# Shaping a nanobody against a CinA domain

Our target was a CinA C-terminal domain-containing protein. The site spanned two helices, a strand and the adjoining loops.

Here is the target sequence: MELETKILSKDIQQYLYDIKCTVATAESCTGGRIATAIIAVPGASDYFKGGVVSYTNEVKENLLHVSHETLEQETAVSEAVAKQMVVGACETLHTDYAIAATGCAGPSGGTPDIPVGTIWLACGNADDVHTLKLEADYGRDINLAVATNRALRLFIDYLKEKHPHEQAEN

And here is the starting nanobody: QVQLQESGGGLVQPGGSLRLSCAASGSISNFFVWGWYRQAPGKQRELVAAIIYESIFNYADSVKGRFTISRDNAKNTVYLQMNSLKPEDTAVYYCTAEPGDDVVLYWGQGTQVTVSS

Structure prediction before any mutation:
């Protein structure tokens, strides 16, 4: 586990412990890499409930309740689908938050409108979902490593925004 | 803000070697992904090599086994060792860097590599 990713996972652990919240993952192109990064920190079973690897549209629909219409209109590689994956994972796994990734990591499968390297990241819950679009194409293995790290960063930044440290600064 | 400066380009005979360097200067010192791209006359820019961390690499098929990317995090520098150079490697080579705390991709101004007898 890369040091940078482990630091993010430890920060996420500390936040989730402090606020007593749980998290799930909903992963398409990352294939479980986000979940792997989370569980690399001992004690993750206290807050990580599990994840869905929704590698097909059928699994996104059936397990994560992603709208068939949205998949048809916007494709799986879209902000709307990433948001629905977050909400669906929270619902299905009964967690306070979820982290999602869907995209085209390559080396093939891109289009002019959705080129290889396009990956939508999302995190939050039904009340508020934050998203991030990745557009750089460094090749499949690097694209997936970037997506994994950036998904964890998105989530820690989300937690800091929603639960800022409000302890008195004496 | 951040400037990327390539060096090490030049004219070389087929079969020769060059080592490109790219150093970052400015306010950001913690780069996440480094890359090398090239653009030959009349062609689109293409990825040559990229590195994340110190352990995950990607190479274009046309340079595999001949080119090696490496990084020195203490110097904020990436390298491209180019061996067994061919005329088809003639291009402007661009360094790129993506910082760890933002999705901004920085580009260098480029360095010319010419492989000719």
């Amino acid at each position: 586990m890369e040091l940078e990713t482990k630091i993010l996972s430890k920060d996420i652990q500390q936040y989730l412990y402090d606020i007593k919240c749980t998290v799930a993952t909903a992963e398409s192109c990352t294939g479980g890499r986000i979940a792997t990064a989370i569980i690399a920190v001992p004690g993750a079973s206290d807050y990580f409930k599990g994840g869905v690897v929704s590698y097909t549209n059928e699994v996104k629909e059936n397990l994560l309740h992603v709208s068939h219409e949205t998949l048809e209109q916007e494709t799986a590689v879209s902000e709307a689908v990433a948001k629905q994956m977050v909400v669906g994972a929270c619902e299905t796994l009964h967690t306070d938050y979820a982290i999602a990734a869907t995209g085209c990591a390559g080396p093939s499968g891109g289009t002019p409108d959705i080129p290889v390297g396009t990956i939508w990241l999302a995190c939050g819950n039904a009340d508020d979902v934050h998203t991030l679009k990745l557009e750089a194409d460094y090749g499949r293995d690097i694209n997936l490593a970037v997506a994994t790290n950036r998904a964890l960063r998105l989530f820690i930044d989300y937690l800091k925004e929603k639960h800022p440290h409000e302890q008195a600064e004496n | 803000q951040v400037q990327l400066q390539e060096s090490g380009g030049g004219l070389v005979q087929p079969g020769g070697s060059l080592r490109l360097s790219c150093a970052a200067s400015g306010s950001i010192s913690n780069f996440f992904v480094w890359g090398w791209y090239r653009q030959a006359p009349g062609k689109q820019r293409e990825l040559v090599a990229a590195i994340i961390y110190e352990s995950i690499f990607n190479y274009a098929d046309s340079v595999k086994g001949r080119f090696t990317i490496s990084r020195d995090n203490a110097k904020n520098t990436v390298y491209l060792q180019m061996n067994s150079l061919k005329p088809e490697d003639t291009a402007v080579y661009y360094c790129t860097a993506e910082p760890g705390d933002d999705v901004v991709l920085y580009w260098g101004q480029g360095t010319q590599v010419t492989v000719s007898s």

Numbering runs sequentially along each chain, without an antibody scheme. Every structure and every shift in binding came from computation, and none was checked by experiment.

At the outset, the nanobody's V33, L47 and A50 surrounded target Y138. CDR2 reached the helix bearing target I142, while CDR3 engaged target R150 through E98 and its own backbone.

## 1. V33G and I52R

Benchmarked against the starting design, the V33G/I52R mutant ranked far lower for predicted binding. V33 had rested against target Y138, and I52 against target I142, A145 and V146. No reliable pose emerged, so we could only suspect that removing one hydrophobic side chain and putting a charge in place of another undermined this patch.

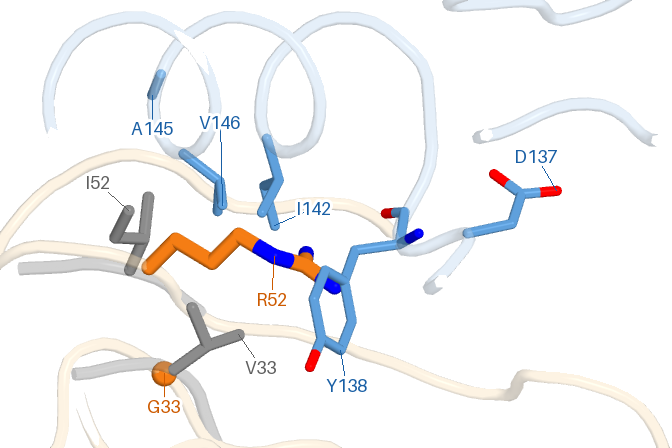
I52R and V33G overlaid on the earlier pose, with old side chains gray, new ones orange, and target residues including Y138 and I142 blue. In every panel, a dashed line is a polar contact in that particular model; the text counts only contacts that most of the models share.

## 2. V33F and N58F

V33F with N58F brought a large loss in predicted affinity. Both original residues had engaged target Y138, V33 by packing and N58 by hydrogen bonding to its backbone. Two added rings may have crowded that loop, although the mutant could not be placed with confidence.

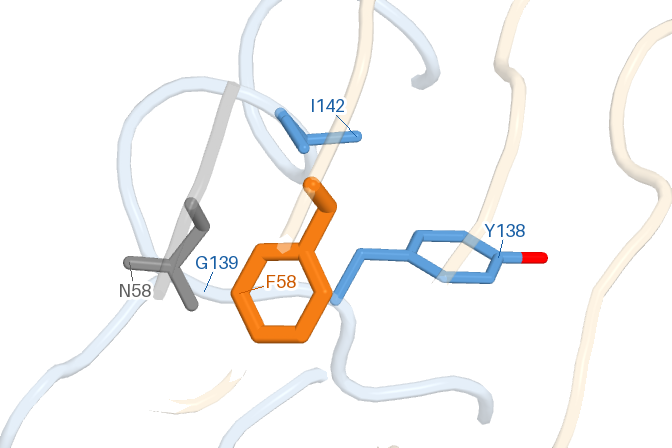
N58F beside target Y138, G139 and I142.

## 3. Y53I and D101E

The Y53I/D101E mutant was expected to bind much less avidly than the current lead. I53 still touched target E2 and E4 but lacked tyrosine's hydrogen bond to T5, and neighboring I52 lost target A145 and V146. Position 101 only grazed target R150 either way, suggesting that the trouble lay in CDR2.

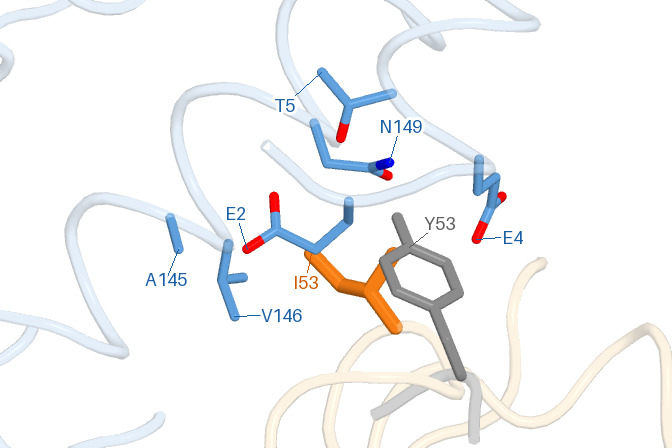
Y53I near target E2, E4 and T5, with the old binder overlaid on the new pose.

## 4. Y53L and I56F

Against the current lead, Y53L with I56F ranked lower for modelled binding. L53 retained target E2 but lost E4 and T5, and position 56 switched from target D141 to E2. The binder's F32 also left target R150. Once more, an aliphatic residue could not supply tyrosine's hydrogen bond, which may have contributed.

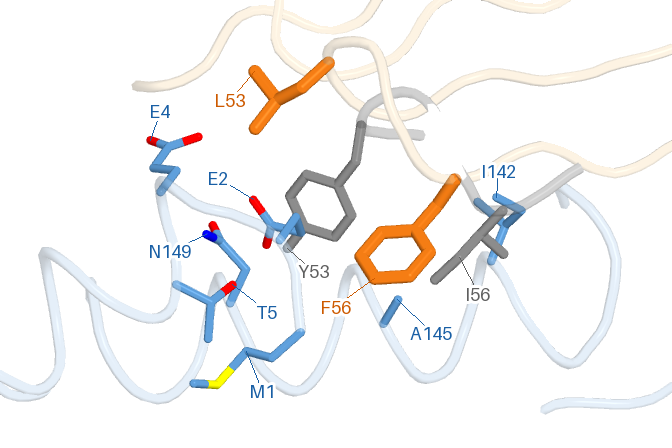
Y53L and I56F with target E2, E4, T5 and I142.

## 5. N58L and P99D

For N58L with P99D, predicted affinity fell steeply, leaving the starting design in the lead. N58 had bonded to the backbone of target Y138, and the P99 backbone to target R150. Leucine has no polar side-chain group, and losing proline could have loosened CDR3, but without a dependable pose these remained guesses.

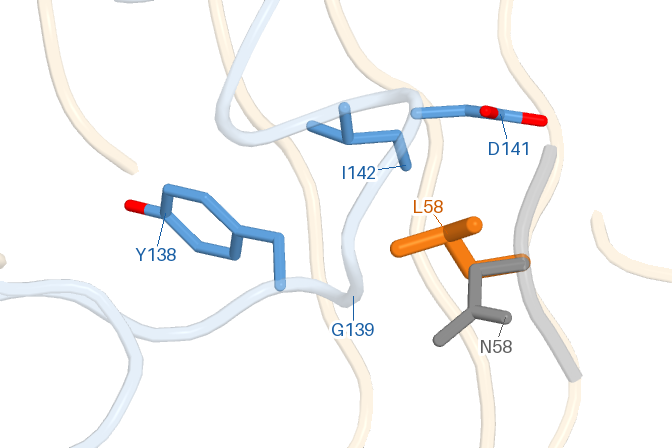
N58L overlaid on the earlier pose, near target Y138 and G139.

## 6. I52A and I56L

The I52A/I56L mutant was predicted to bind more avidly and became the current lead. A52 kept only target I142, while L56 exchanged target D141 for E2 and I142. The binder's Y53 gained target A145 and N149, as F32 moved from target V146, N149 and R150 to E4. Perhaps the smaller alanine let tyrosine settle against the helix, though neither substitution was tested alone.

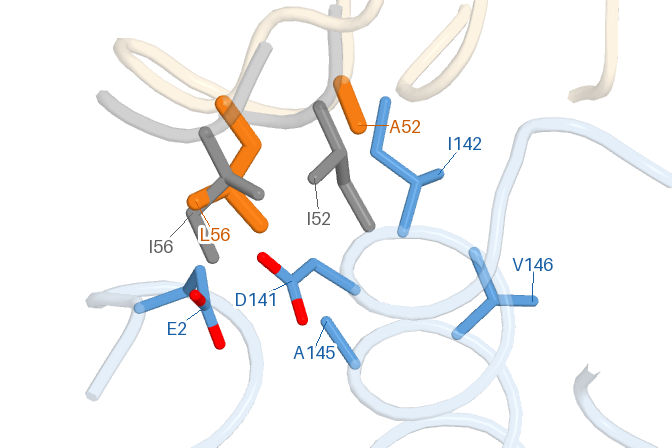
I52A and I56L among target E2, D141, I142 and A145.

## 7. Y53D and N58D

Compared with this new lead, Y53D with N58D ranked about equally for predicted binding and was not kept. D53 gave up tyrosine's broad packing, and D58 traded the bond to target Y138 for contact with G139. The binder's F32 picked up target M1, N149 and R150, possibly compensating.

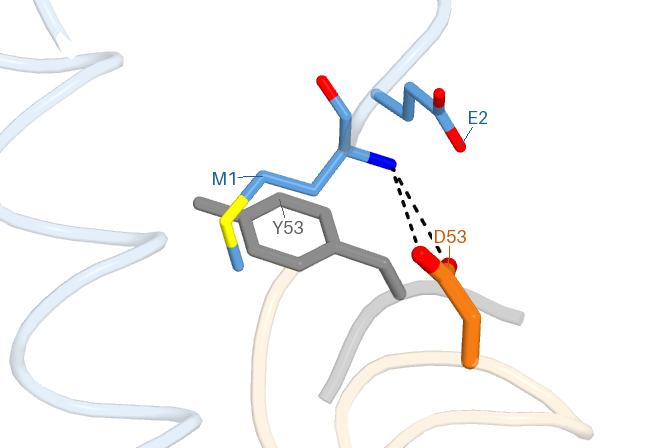
Y53D near target M1 and E2, with the old binder overlaid on the new pose.

## 8. F32L and D101T

F32L with D101T left predicted affinity roughly level, so the lead stood. L32 lost the ring's contact with target E4 and merely brushed N149 and R150, while T101 stayed peripheral. Apparently, neither original side chain was essential here.

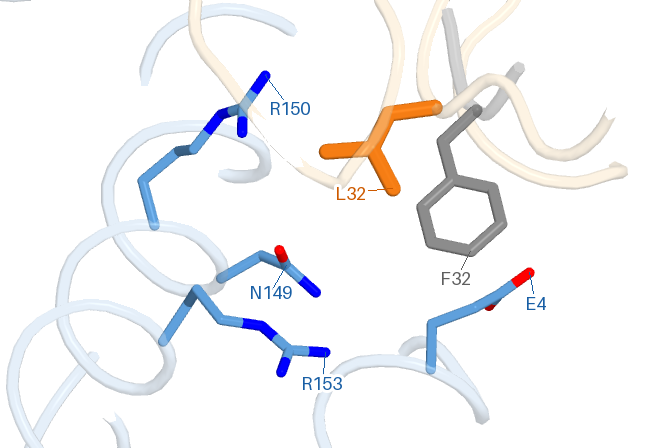
F32L beside target E4, N149, R150 and R153.

## 9. A50S and L56V

The A50S/L56V mutant was expected to bind far less avidly than the current lead. S50 kept its packing against target Y138 and even added a hydrogen bond to that backbone. V56 exchanged target E2 for D141, and the binder's Y53 lost target A145. Burying a hydroxyl may have been costly, but the contacts did not explain so large a drop.

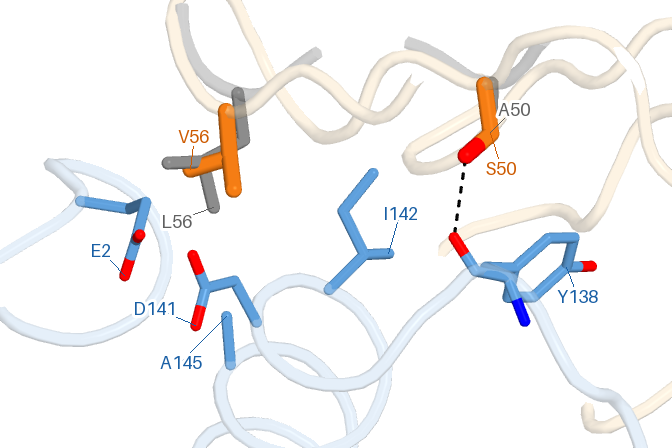
A50S and L56V with target Y138, D141 and I142.

## 10. Y53R and N58T

Set beside the current lead, Y53R with N58T ranked lower for computed binding. Despite the acidic target residues nearby, R53 scarcely reached E2, whereas T58 preserved the bond to target Y138. In CDR3, G100 lost its bond to target R153 and V103 left target R150, which may have added to the cost of losing tyrosine.

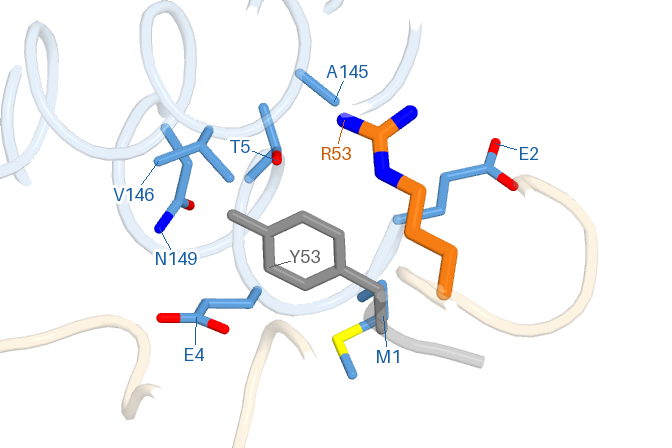
Y53R near target E2, E4, A145 and N149.

## 11. Y53H and D101E

Y53H with D101E gave approximate parity in predicted affinity and was set aside. H53 only skimmed target E2, and the binder's A52 and L56 lost target I142 and E2, respectively. However, E101 now lay against target R153, and F32 gained target E2, A145 and V146, perhaps standing in for tyrosine.

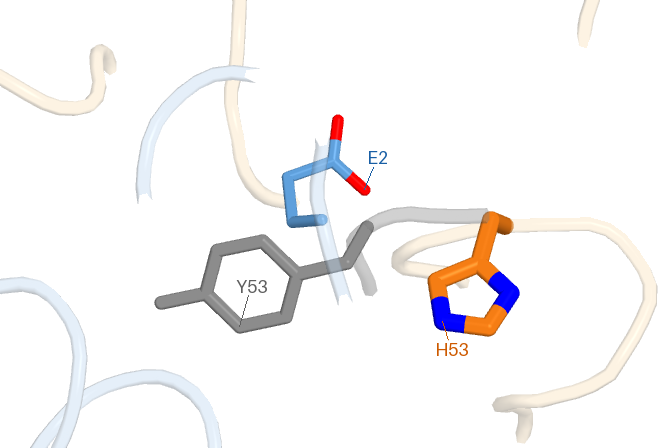
Y53H beside target E2, with the old binder overlaid on the new pose.

## 12. F32Y and N58S

The F32Y/N58S mutant was predicted to bind about as well as the current lead, which stayed. Y32 kept target E4, reached R150 and hydrogen bonded to R153, while S58 maintained the bond to target Y138. The contacts did not reveal why these additions brought no gain.

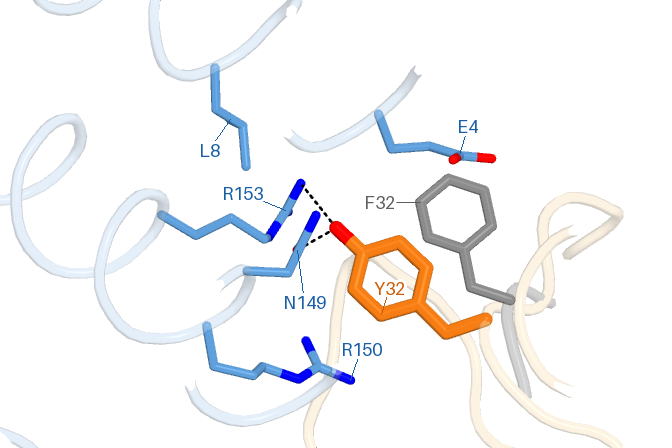
F32Y among target E4, R150 and R153.

## 13. F32Y and V103P

Benchmarked against the current lead, F32Y with V103P ranked higher for predicted binding, and both were carried forward. Y32 hydrogen bonded to target E4 and lay against N149 and R150. P103 held target L132 and R150 but lost L134. The binder's V33 and L105 gained target I142 and Y138, respectively, while D102 lost its bond to target R150. Proline may have stiffened CDR3, but the previous mutant also carried N58S, so the comparison did not isolate it.

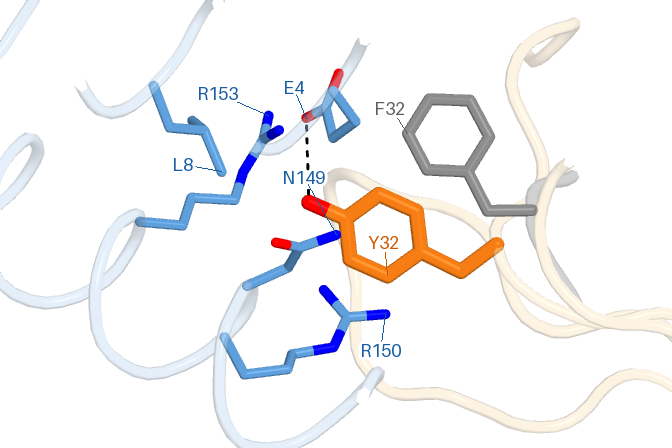
F32Y with target E4, N149 and R150.

## 14. G100K and D102R

With G100K and D102R, predicted affinity hardly moved, and neither was adopted. K100 formed a salt bridge with target E4, but lost the backbone bond to target R153 and placed a positive charge beside it. R102 bonded to target R150 through its backbone. Attraction and repulsion plausibly cancelled.

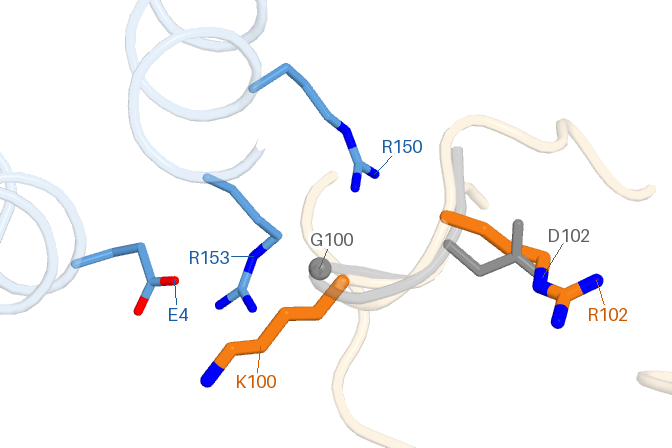
G100K and D102R near target E4, R150 and R153.

## 15. D101T and L105I

The D101T/L105I mutant was expected to bind more avidly than the current lead and replaced it. T101 remained at the fringe of target R150 and R153, and I105 eased away from target Y138. Yet D102 regained its backbone bond to target R150, and P103 reached target L134. The benefit may therefore have come indirectly, through a better seated CDR3.

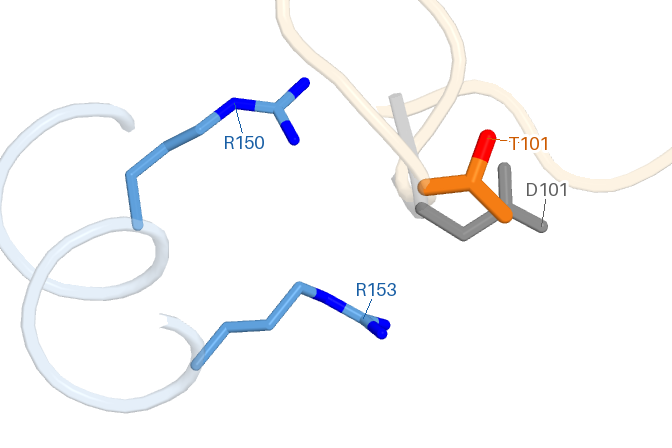
D101T beside target R150 and R153.

## What this target wants from a binder

The best design carried F32Y, I52A, I56L, D101T, V103P and L105I. It ranked far above the start for predicted binding, with a confidently modelled interface.

Here is its sequence: QVQLQESGGGLVQPGGSLRLSCAASGSISNFYVWGWYRQAPGKQRELVAAIAYESLFNYADSVKGRFTISRDNAKNTVYLQMNSLKPEDTAVYYCTAEPGTDPVIYWGQGTQVTVSS

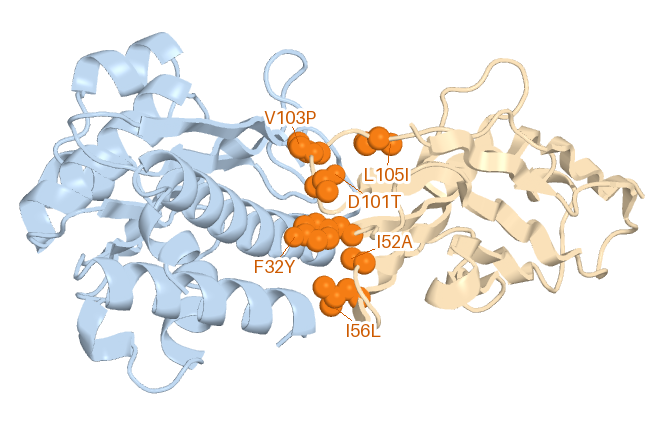
The final complex, with the target pale blue, the binder pale orange and the substituted side chains as orange spheres.

The predictions favored two anchors. Around target Y138, they favored nonpolar V33, L47 and A50, with a small polar residue at binder position 58. At target R150, the best design used acidic E98, which also bonded to Y138, and backbone hydrogen bonds from P99, G100 and D102, with P103 packed alongside. L47 and E98 were never varied, so their importance rested on contacts alone.

Along the helices, the favored combination was a small residue at binder position 52, leucine at 56, and tyrosines at 32 and 53 for both packing and hydrogen bonding, although each ring was sometimes replaceable.

Because substitutions came in pairs, the warnings remain tentative. The predictions disfavored mutants with glycine or phenylalanine at 33, serine at 50, arginine at 52, aliphatic residues or arginine at 53, valine or phenylalanine at 56, large hydrophobic residues at 58, or aspartate at 99.